Side-chain swaps at a nanobody interface with ArsR

The target is the regulatory protein ArsR from the Bacillus cereus group: MKNLEKYRGFADKLEDFADKLKIMAHPDRLRILNLLMEGDSKNGKQIYKELNMAQSTLSQHLTKLRMHQLIYGRRKGVEIYYDINDSLVCKVIGILSEDSSKKKAV

The starting binder is a nanobody (VHH) of 118 residues: EVQLLESGGGEVQPGGSLRLSCAASGFTVGNTPLHWYRQAPGKQREWVSTILRRGRTAYAESVKGRFTISRDNAKNTLYLQMSSLRAEDTAVYYCARYLPSEGGRFVWGQGTLVTVKP

Structure prediction before any mutation:
Amino acid sequence: MKNLEKYRGFADKLEDFADKLKIMAHPDRLRILNLLMEGDSKNGKQIYKELNMAQSTLSQHLTKLRMHQLIYGRRKGVEIYYDINDSLVCKVIGILSEDSSKKKAV
Amino acid sequence: EVQLLESGGGEVQPGGSLRLSCAASGFTVGNTPLHWYRQAPGKQREWVSTILRRGRTAYAESVKGRFTISRDNAKNTLYLQMSSLRAEDTAVYYCARYLPSEGGRFVWGQGTLVTVKP
């Protein structure tokens, strides 16, 4: 029983990780996540202007990121402000930036 | 200028406890995700723990239940409370902040050595 519970627990983790990795596997969603890594909450207007991304395209990406709990949206007045909600984002962005940094340093 | 300065490392017996500190300057600790990493001799730097802006925390499986990340916004300081220390916890511990500008990079502190001796 303990071994079966460990196996099922691990399988559930892998399925969750795979779902989240699949959602992050898009250049625009990675750009959004990278921007939000800065720390200060940003609303949709700030994000689309900083990334020069169409408002409707951004809205679709934000919805997907929120649905998978990679980001958190908090209503503040008429705007929704977004933050990173899962440390998996931090790990992925960190790995990607480390690889890019190694190439630039050469 | 973003700077991070770790302290609190030292020698400790197995089962012992230590509290690491990371003094930050050039930004407000409570406004950004912050991280602890560690690097054992001859190994790659590995993620230990993260605290998100809204206070949600996460831990590597190897330290879950033994380490606690926290922060004190008034002192602009990040902490790692370590308990039930084991020999495999011996490493240089780094605090880190990710900066998305200029192609994305971590800013690291100098590190503080934790040695768990038998």
């Amino acid at each position: 029983m303990k071994n079966l519970e460990k196996y099922r627990g691990f399988a559930d983790k892998l399925e969750d990780f795979a779902d989240k990795l699949k959602i992050m596997a898009h250049p625009d969603r990675l750009r959004i996540l990278n921007l939000l890594m800065e720390g200060d909450s940003k609303n949709g207007k700030q994000i689309y202007k900083e990334l020069n991304m169409a408002q409707s395209t951004l809205s679709q990406h934000l919805t997907k990121l929120r649905m998978h709990q990679l980001i958190y949206g908090r209503r503040k007045g008429v705007e929704i402000y977004y933050d990173i909600n899962d440390s998996l984002v931090c790990k992925v962005i960190g790995i990607l930036s480390e690889d890019s940094s190694k190439k630039k340093a050469v | 200028e973003v700077q991070l300065l770790e302290s609190g490392g030292g020698e400790v017996q197995p089962g012992g406890s230590l509290r690491l500190s990371c003094a930050a300057s050039g930004f407000t600790v409570g406004n950004t995700p912050l991280h602890w990493y560690r690097q054992a001799p001859g190994k790659q730097r590995e993620w230990v723990s993260t605290i998100l802006r809204r206070g949600r925390t996460a831990y590597a499986e190897s330290v879950k239940g033994r380490f606690t990340i926290s922060r004190d916004n008034a002192k602009n300081t990040l902490y790692l409370q370590m308990s039930s220390l084991r020999a495999e916890d011996t490493a240089v511990y780094y605090c880190a902040r990710y900066l998305p500008s200029e192609g994305g990079r971590f800013v690291w502190g100098q590190g503080t050595l934790v040695t768990v001796k038998p």

The site on ArsR includes helical residues from Asn34 to Met37 and between Ser87 and Ser97, a loop from Glu38 to Ser41, and the strand residues Tyr72, Asp83 and Ile84. Numbering is sequential along each chain and follows no antibody scheme. Every structure and binding effect described here is a computer prediction, with none measured. Each round makes a swap in the parent sequence, the best design so far.

Round 1 makes the swap Y98V in the binder's CDR3, where Tyr98 hydrogen-bonds to the target's Asn34 and lies against its Asn34, Met37, Ile93 and Ser97. Predicted affinity falls, and the swap is dropped. The variant cannot be placed reliably on ArsR. Valine is probably too short to span this patch, and it has no hydroxyl.

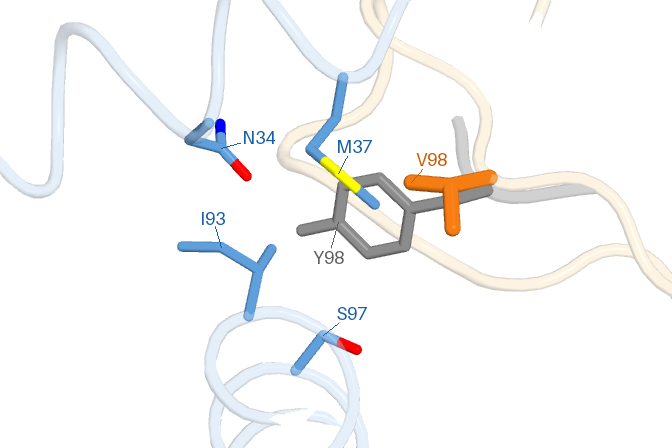
Y98V laid onto the parent's pose near target Asn34, Met37, Ile93 and Ser97, with the old side chain gray, the new one orange and target residues blue. These views use one predicted model apiece and draw its polar contacts as dashes; the text follows the consensus of the predictions, so the two can differ.

In round 2, A58N replaces a CDR2 alanine that only grazes the target's Ser87. The swap is predicted to be harmful and is not kept. No dependable binding arrangement emerges, perhaps because there is little room for a larger side chain.

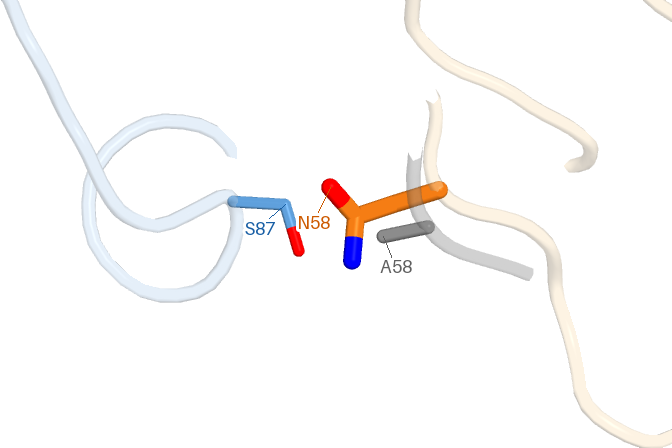
A58N beside target Ser87.

The binder's Phe106, in CDR3, rests on the target's Gly94, and round 3 tests F106I. Predicted affinity drops, so phenylalanine stays. The new contacts are uncertain, but glycine leaves an exposed patch on a helix, which a flat ring may cover better than a branched chain.

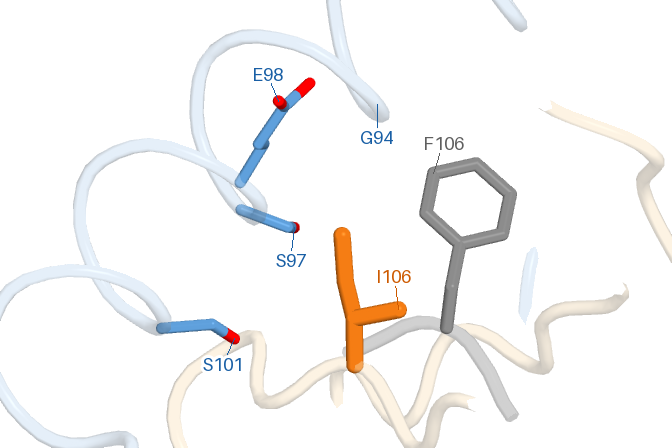
F106I with target Gly94, Ser97, Glu98 and Ser101.

Round 4 brings R105S, at a CDR3 arginine in marginal contact with the target's Ser97. This is predicted to be harmful, and the parent sequence stands. The variant's position on ArsR is unresolved, and so slight an original contact does not explain the loss.

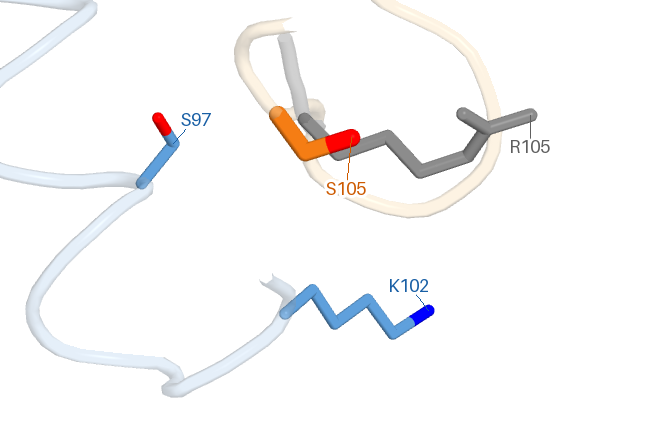
R105S near target Ser97 and Lys102.

Round 5 tests R54Y in CDR2. The arginine leans on the target's Tyr72 and Asp83, close to the like charge of target Arg74. With tyrosine, predicted affinity falls and the swap is discarded. No trustworthy pose results; a positive charge near the aspartate may be worth more than relief from repulsion.

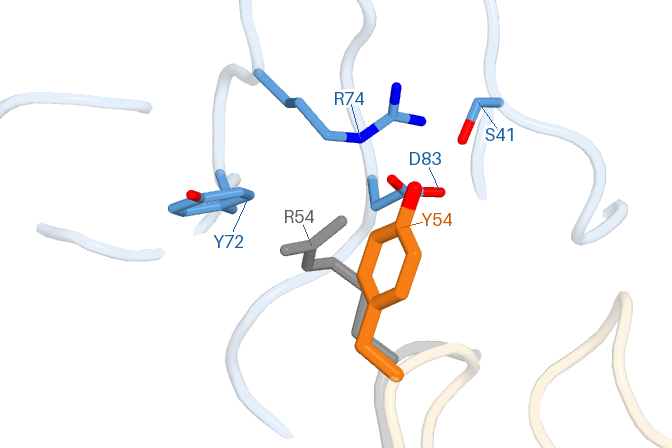
R54Y laid onto the parent's pose among target Ser41, Tyr72, Arg74 and Asp83.

Round 6, Y98R, returns to the binder tyrosine that covers target Asn34, Met37, Ile93 and Ser97. The prediction is that the swap is harmful, and tyrosine is retained. The modelled complex is unreliable. Arginine has length and hydrogen-bond donors, but its charge probably suits this partly hydrophobic patch poorly.

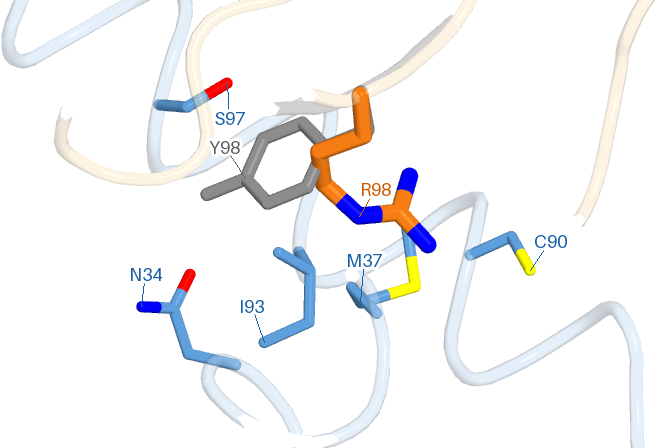
Y98R laid onto the parent's pose near target Asn34, Met37, Cys90, Ile93 and Ser97.

In CDR1, Thr32 hydrogen-bonds to the backbone of the target's Glu38, and round 7 makes the swap T32N. Predicted affinity declines, leaving the parent sequence unchanged. No clear pose is found. Asparagine can also form hydrogen bonds, but its longer side chain may fit badly against the target loop.

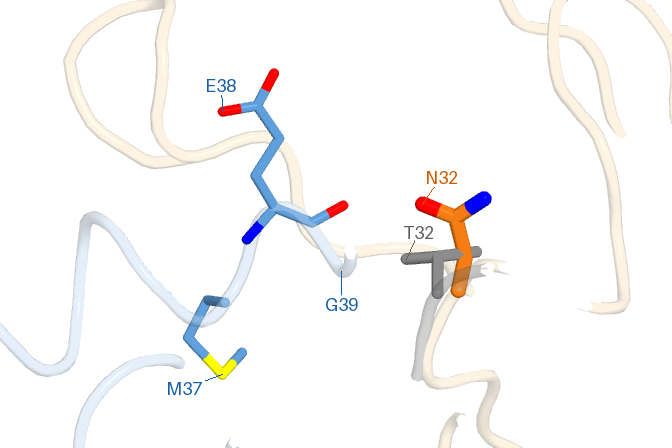
T32N beside target Met37, Glu38 and Gly39.

Round 8 tries A58H, at the CDR2 alanine that brushes target Ser87. Histidine is predicted to be harmful and is set aside. Its contacts cannot be assigned with confidence, though together with the asparagine result it suggests that this position needs to stay small.

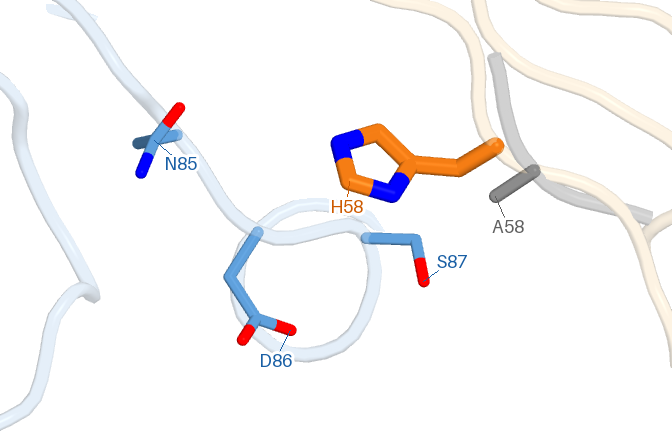
A58H near target Asn85, Asp86 and Ser87.

Round 9, E102Q, removes the charge from a CDR3 residue with no lasting target contact. The swap is predicted to be harmless, but offers no gain and is not adopted. Glutamine also stays clear of ArsR, which probably accounts for the indifference.

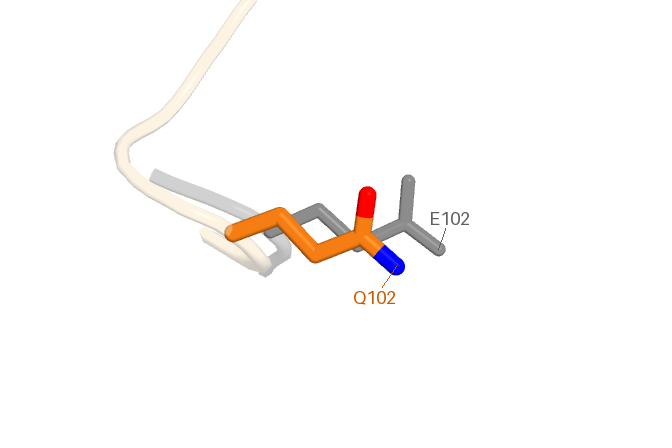
E102Q, with no target residue near enough to draw.

Round 10 applies P100A to a CDR3 proline that sits against the target's Asn34 and Glu38. Predicted affinity rises, and the variant becomes the parent sequence. Alanine keeps both contacts and adds backbone hydrogen bonds to the same residues. Nearby, binder Arg97 gains a salt bridge with target Asp40, and binder Leu99 settles against target Glu38. Proline lacks an amide hydrogen and restricts the chain, so its removal plausibly frees the backbone to bond.

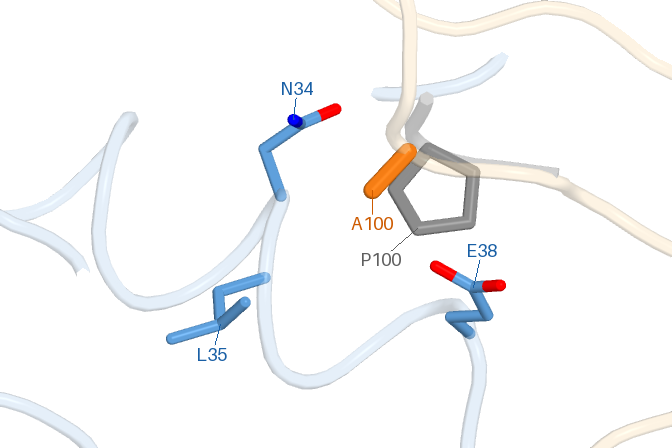
P100A with target Asn34, Leu35 and Glu38.

In round 11, T32A removes the CDR1 hydroxyl that bonds to the backbone of target Glu38. The swap is predicted to be helpful and is carried forward with P100A. Alanine only lightly touches target Glu38 and Gly39, and the bridge from binder Arg97 to target Asp40 disappears, so the contacts do not explain the gain. Given the earlier asparagine result, small size may matter more here than hydrogen bonding.

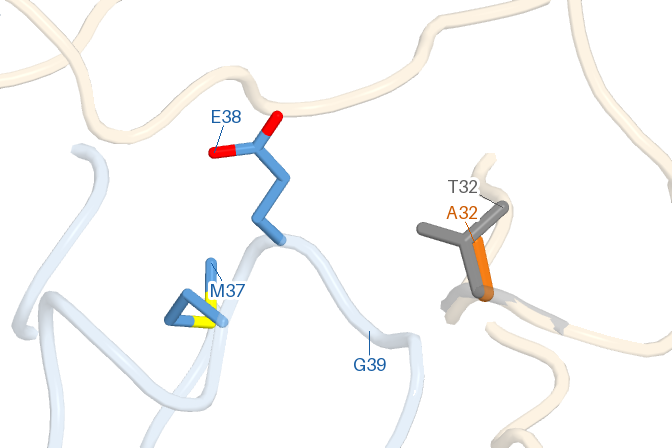
T32A beside target Met37, Glu38 and Gly39.

Round 12 tests R97I in CDR3, where the arginine hydrogen-bonds to the backbone of target Glu38. Predicted affinity falls sharply, and the swap is rejected. The variant has no well-defined pose. A short hydrocarbon side chain probably cannot replace a long, positive hydrogen-bond donor beside this acidic loop.

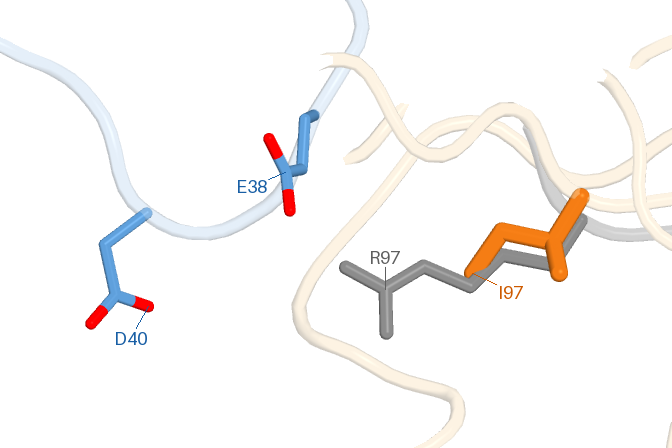
R97I near target Glu38 and Asp40.

The binder's Leu99, also in CDR3, lies against target Glu38, and round 13 makes the swap L99Y. Predicted affinity holds about level, so leucine remains. Tyrosine makes the same contact, and the bridge between binder Arg97 and target Asp40 returns without evident benefit. Either side chain seems able to supply the packing.

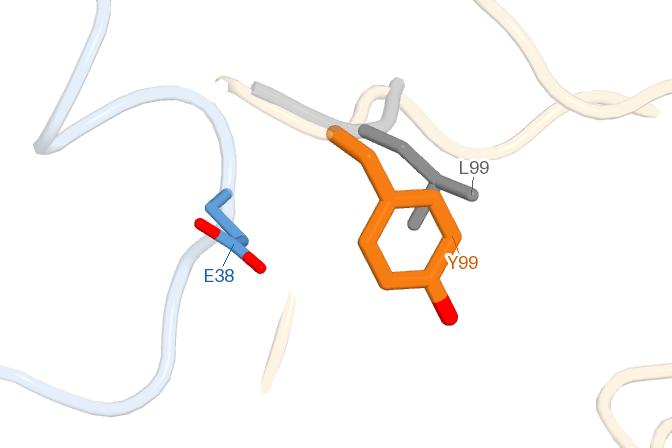
L99Y beside target Glu38.

Round 14 introduces R53Y in CDR2, replacing an arginine that forms a salt bridge with target Asp83 and lies near target Arg74. It is predicted to be harmless, with no advantage, and the parent sequence is kept. Tyrosine rests on target Ser41 and Asp83, while binder Arg54 now packs against that aspartate and takes over the salt bridge, which may offset the loss.

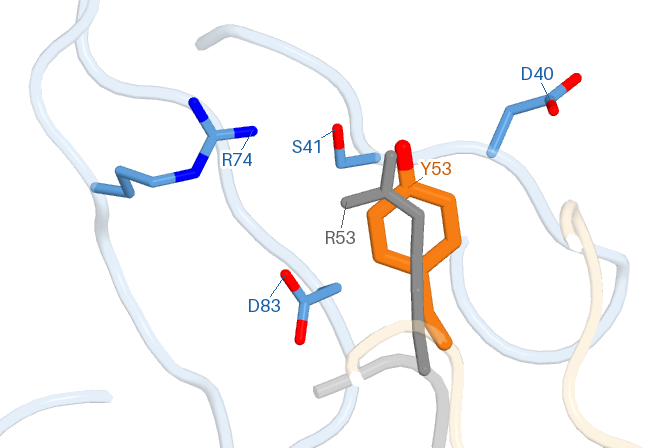
R53Y among target Asp40, Ser41, Arg74 and Asp83.

In round 15, P33I replaces a CDR1 proline that skims the target's Met37, Glu38, Gly39 and Cys90. Predicted affinity rises, and the swap joins the parent sequence. Isoleucine presses against target Met37, Gly39 and Ile84, and its backbone hydrogen-bonds to that of target Glu38. The salt bridge with target Asp83 passes from binder Arg53 to Arg54, while Arg53 packs against the aspartate and bonds to the backbone of target Gly39. Binder Leu52 and Leu99 lose their packing with target Ile84 and Glu38, respectively. The likely benefit is a better-filled hydrophobic hollow together with the new backbone pairing.

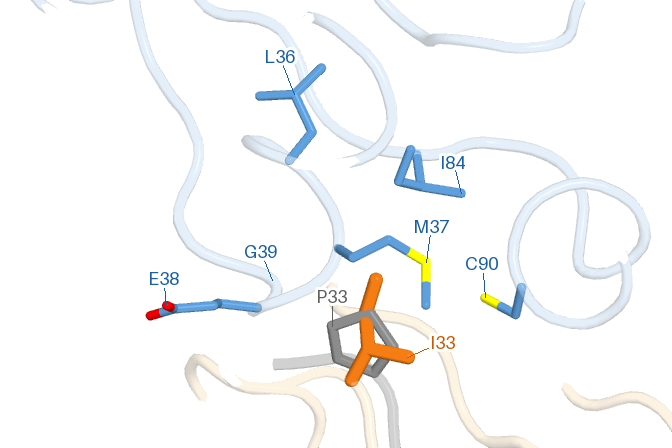
P33I with target Leu36, Met37, Glu38, Gly39, Ile84 and Cys90.

Round 16, R56S, shortens a CDR2 arginine that hydrogen-bonds to both the backbone and side chain of target Asn85. There is little change in predicted affinity, and the swap is not taken up. Serine makes no persistent contact, suggesting that those bonds add little, perhaps because water can replace them.

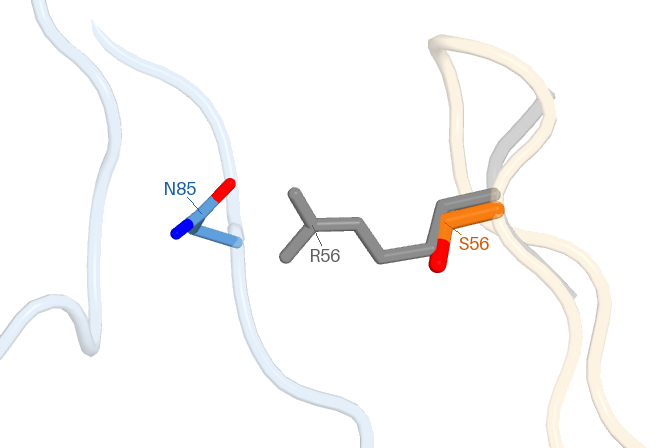
R56S near target Asn85.

Round 17 tests Y98L, at the CDR3 tyrosine that now bonds to target Asn34 and covers target Asn34, Met37 and Ile93. The swap is predicted to be very harmful and is discarded. No reliable complex is obtained. Since leucine, valine and arginine all lose to tyrosine, neither hydrophobicity nor reach alone appears sufficient, although the roles of ring and hydroxyl remain unseparated.

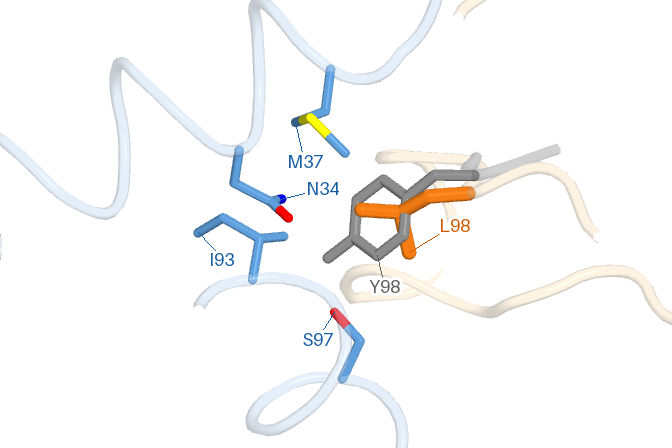
Y98L with target Asn34, Met37, Ile93 and Ser97.

The best design overall carries T32A/P33I/P100A. Its interface is modelled with confidence, and its predicted affinity is far above that of the start.

Its sequence is: EVQLLESGGGEVQPGGSLRLSCAASGFTVGNAILHWYRQAPGKQREWVSTILRRGRTAYAESVKGRFTISRDNAKNTLYLQMSSLRAEDTAVYYCARYLASEGGRFVWGQGTLVTVKP

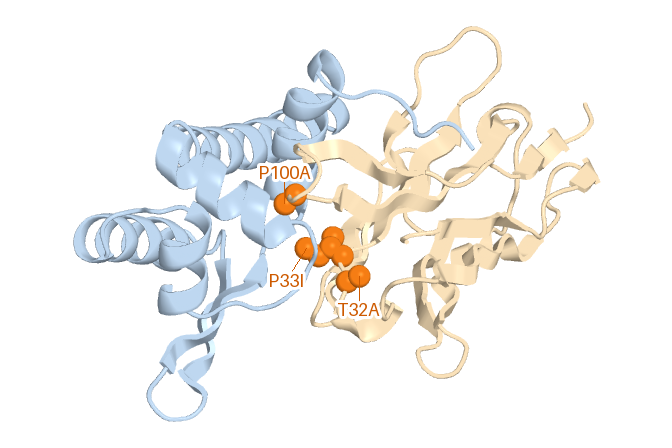
The final complex, with ArsR pale blue, the nanobody pale orange and the side chains of T32A/P33I/P100A as orange spheres.

The predictions favor a binder that holds the ArsR segment from Asn34 to Gly39 through both packing and backbone hydrogen bonds. The binder's Tyr98 and Arg97 appear to carry the interface, one supplying an aromatic ring and hydroxyl over target Asn34, Met37 and Ile93, the other a positive donor at target Glu38. In place of proline, the models prefer hydrophobic isoleucine at binder position 33 and alanine at 100. They also favor small residues at binder positions 32 and 58, phenylalanine at 106, arginine at 54 facing target Asp83 and, for unclear reasons, arginine at 105. Binder positions 53, 56, 99 and 102 each tolerate the one swap tried. The changes to avoid, by these predictions, are non-aromatic replacements at 98 or 106, larger polar residues at 32 or 58, and loss of the arginine at 54, 97 or 105.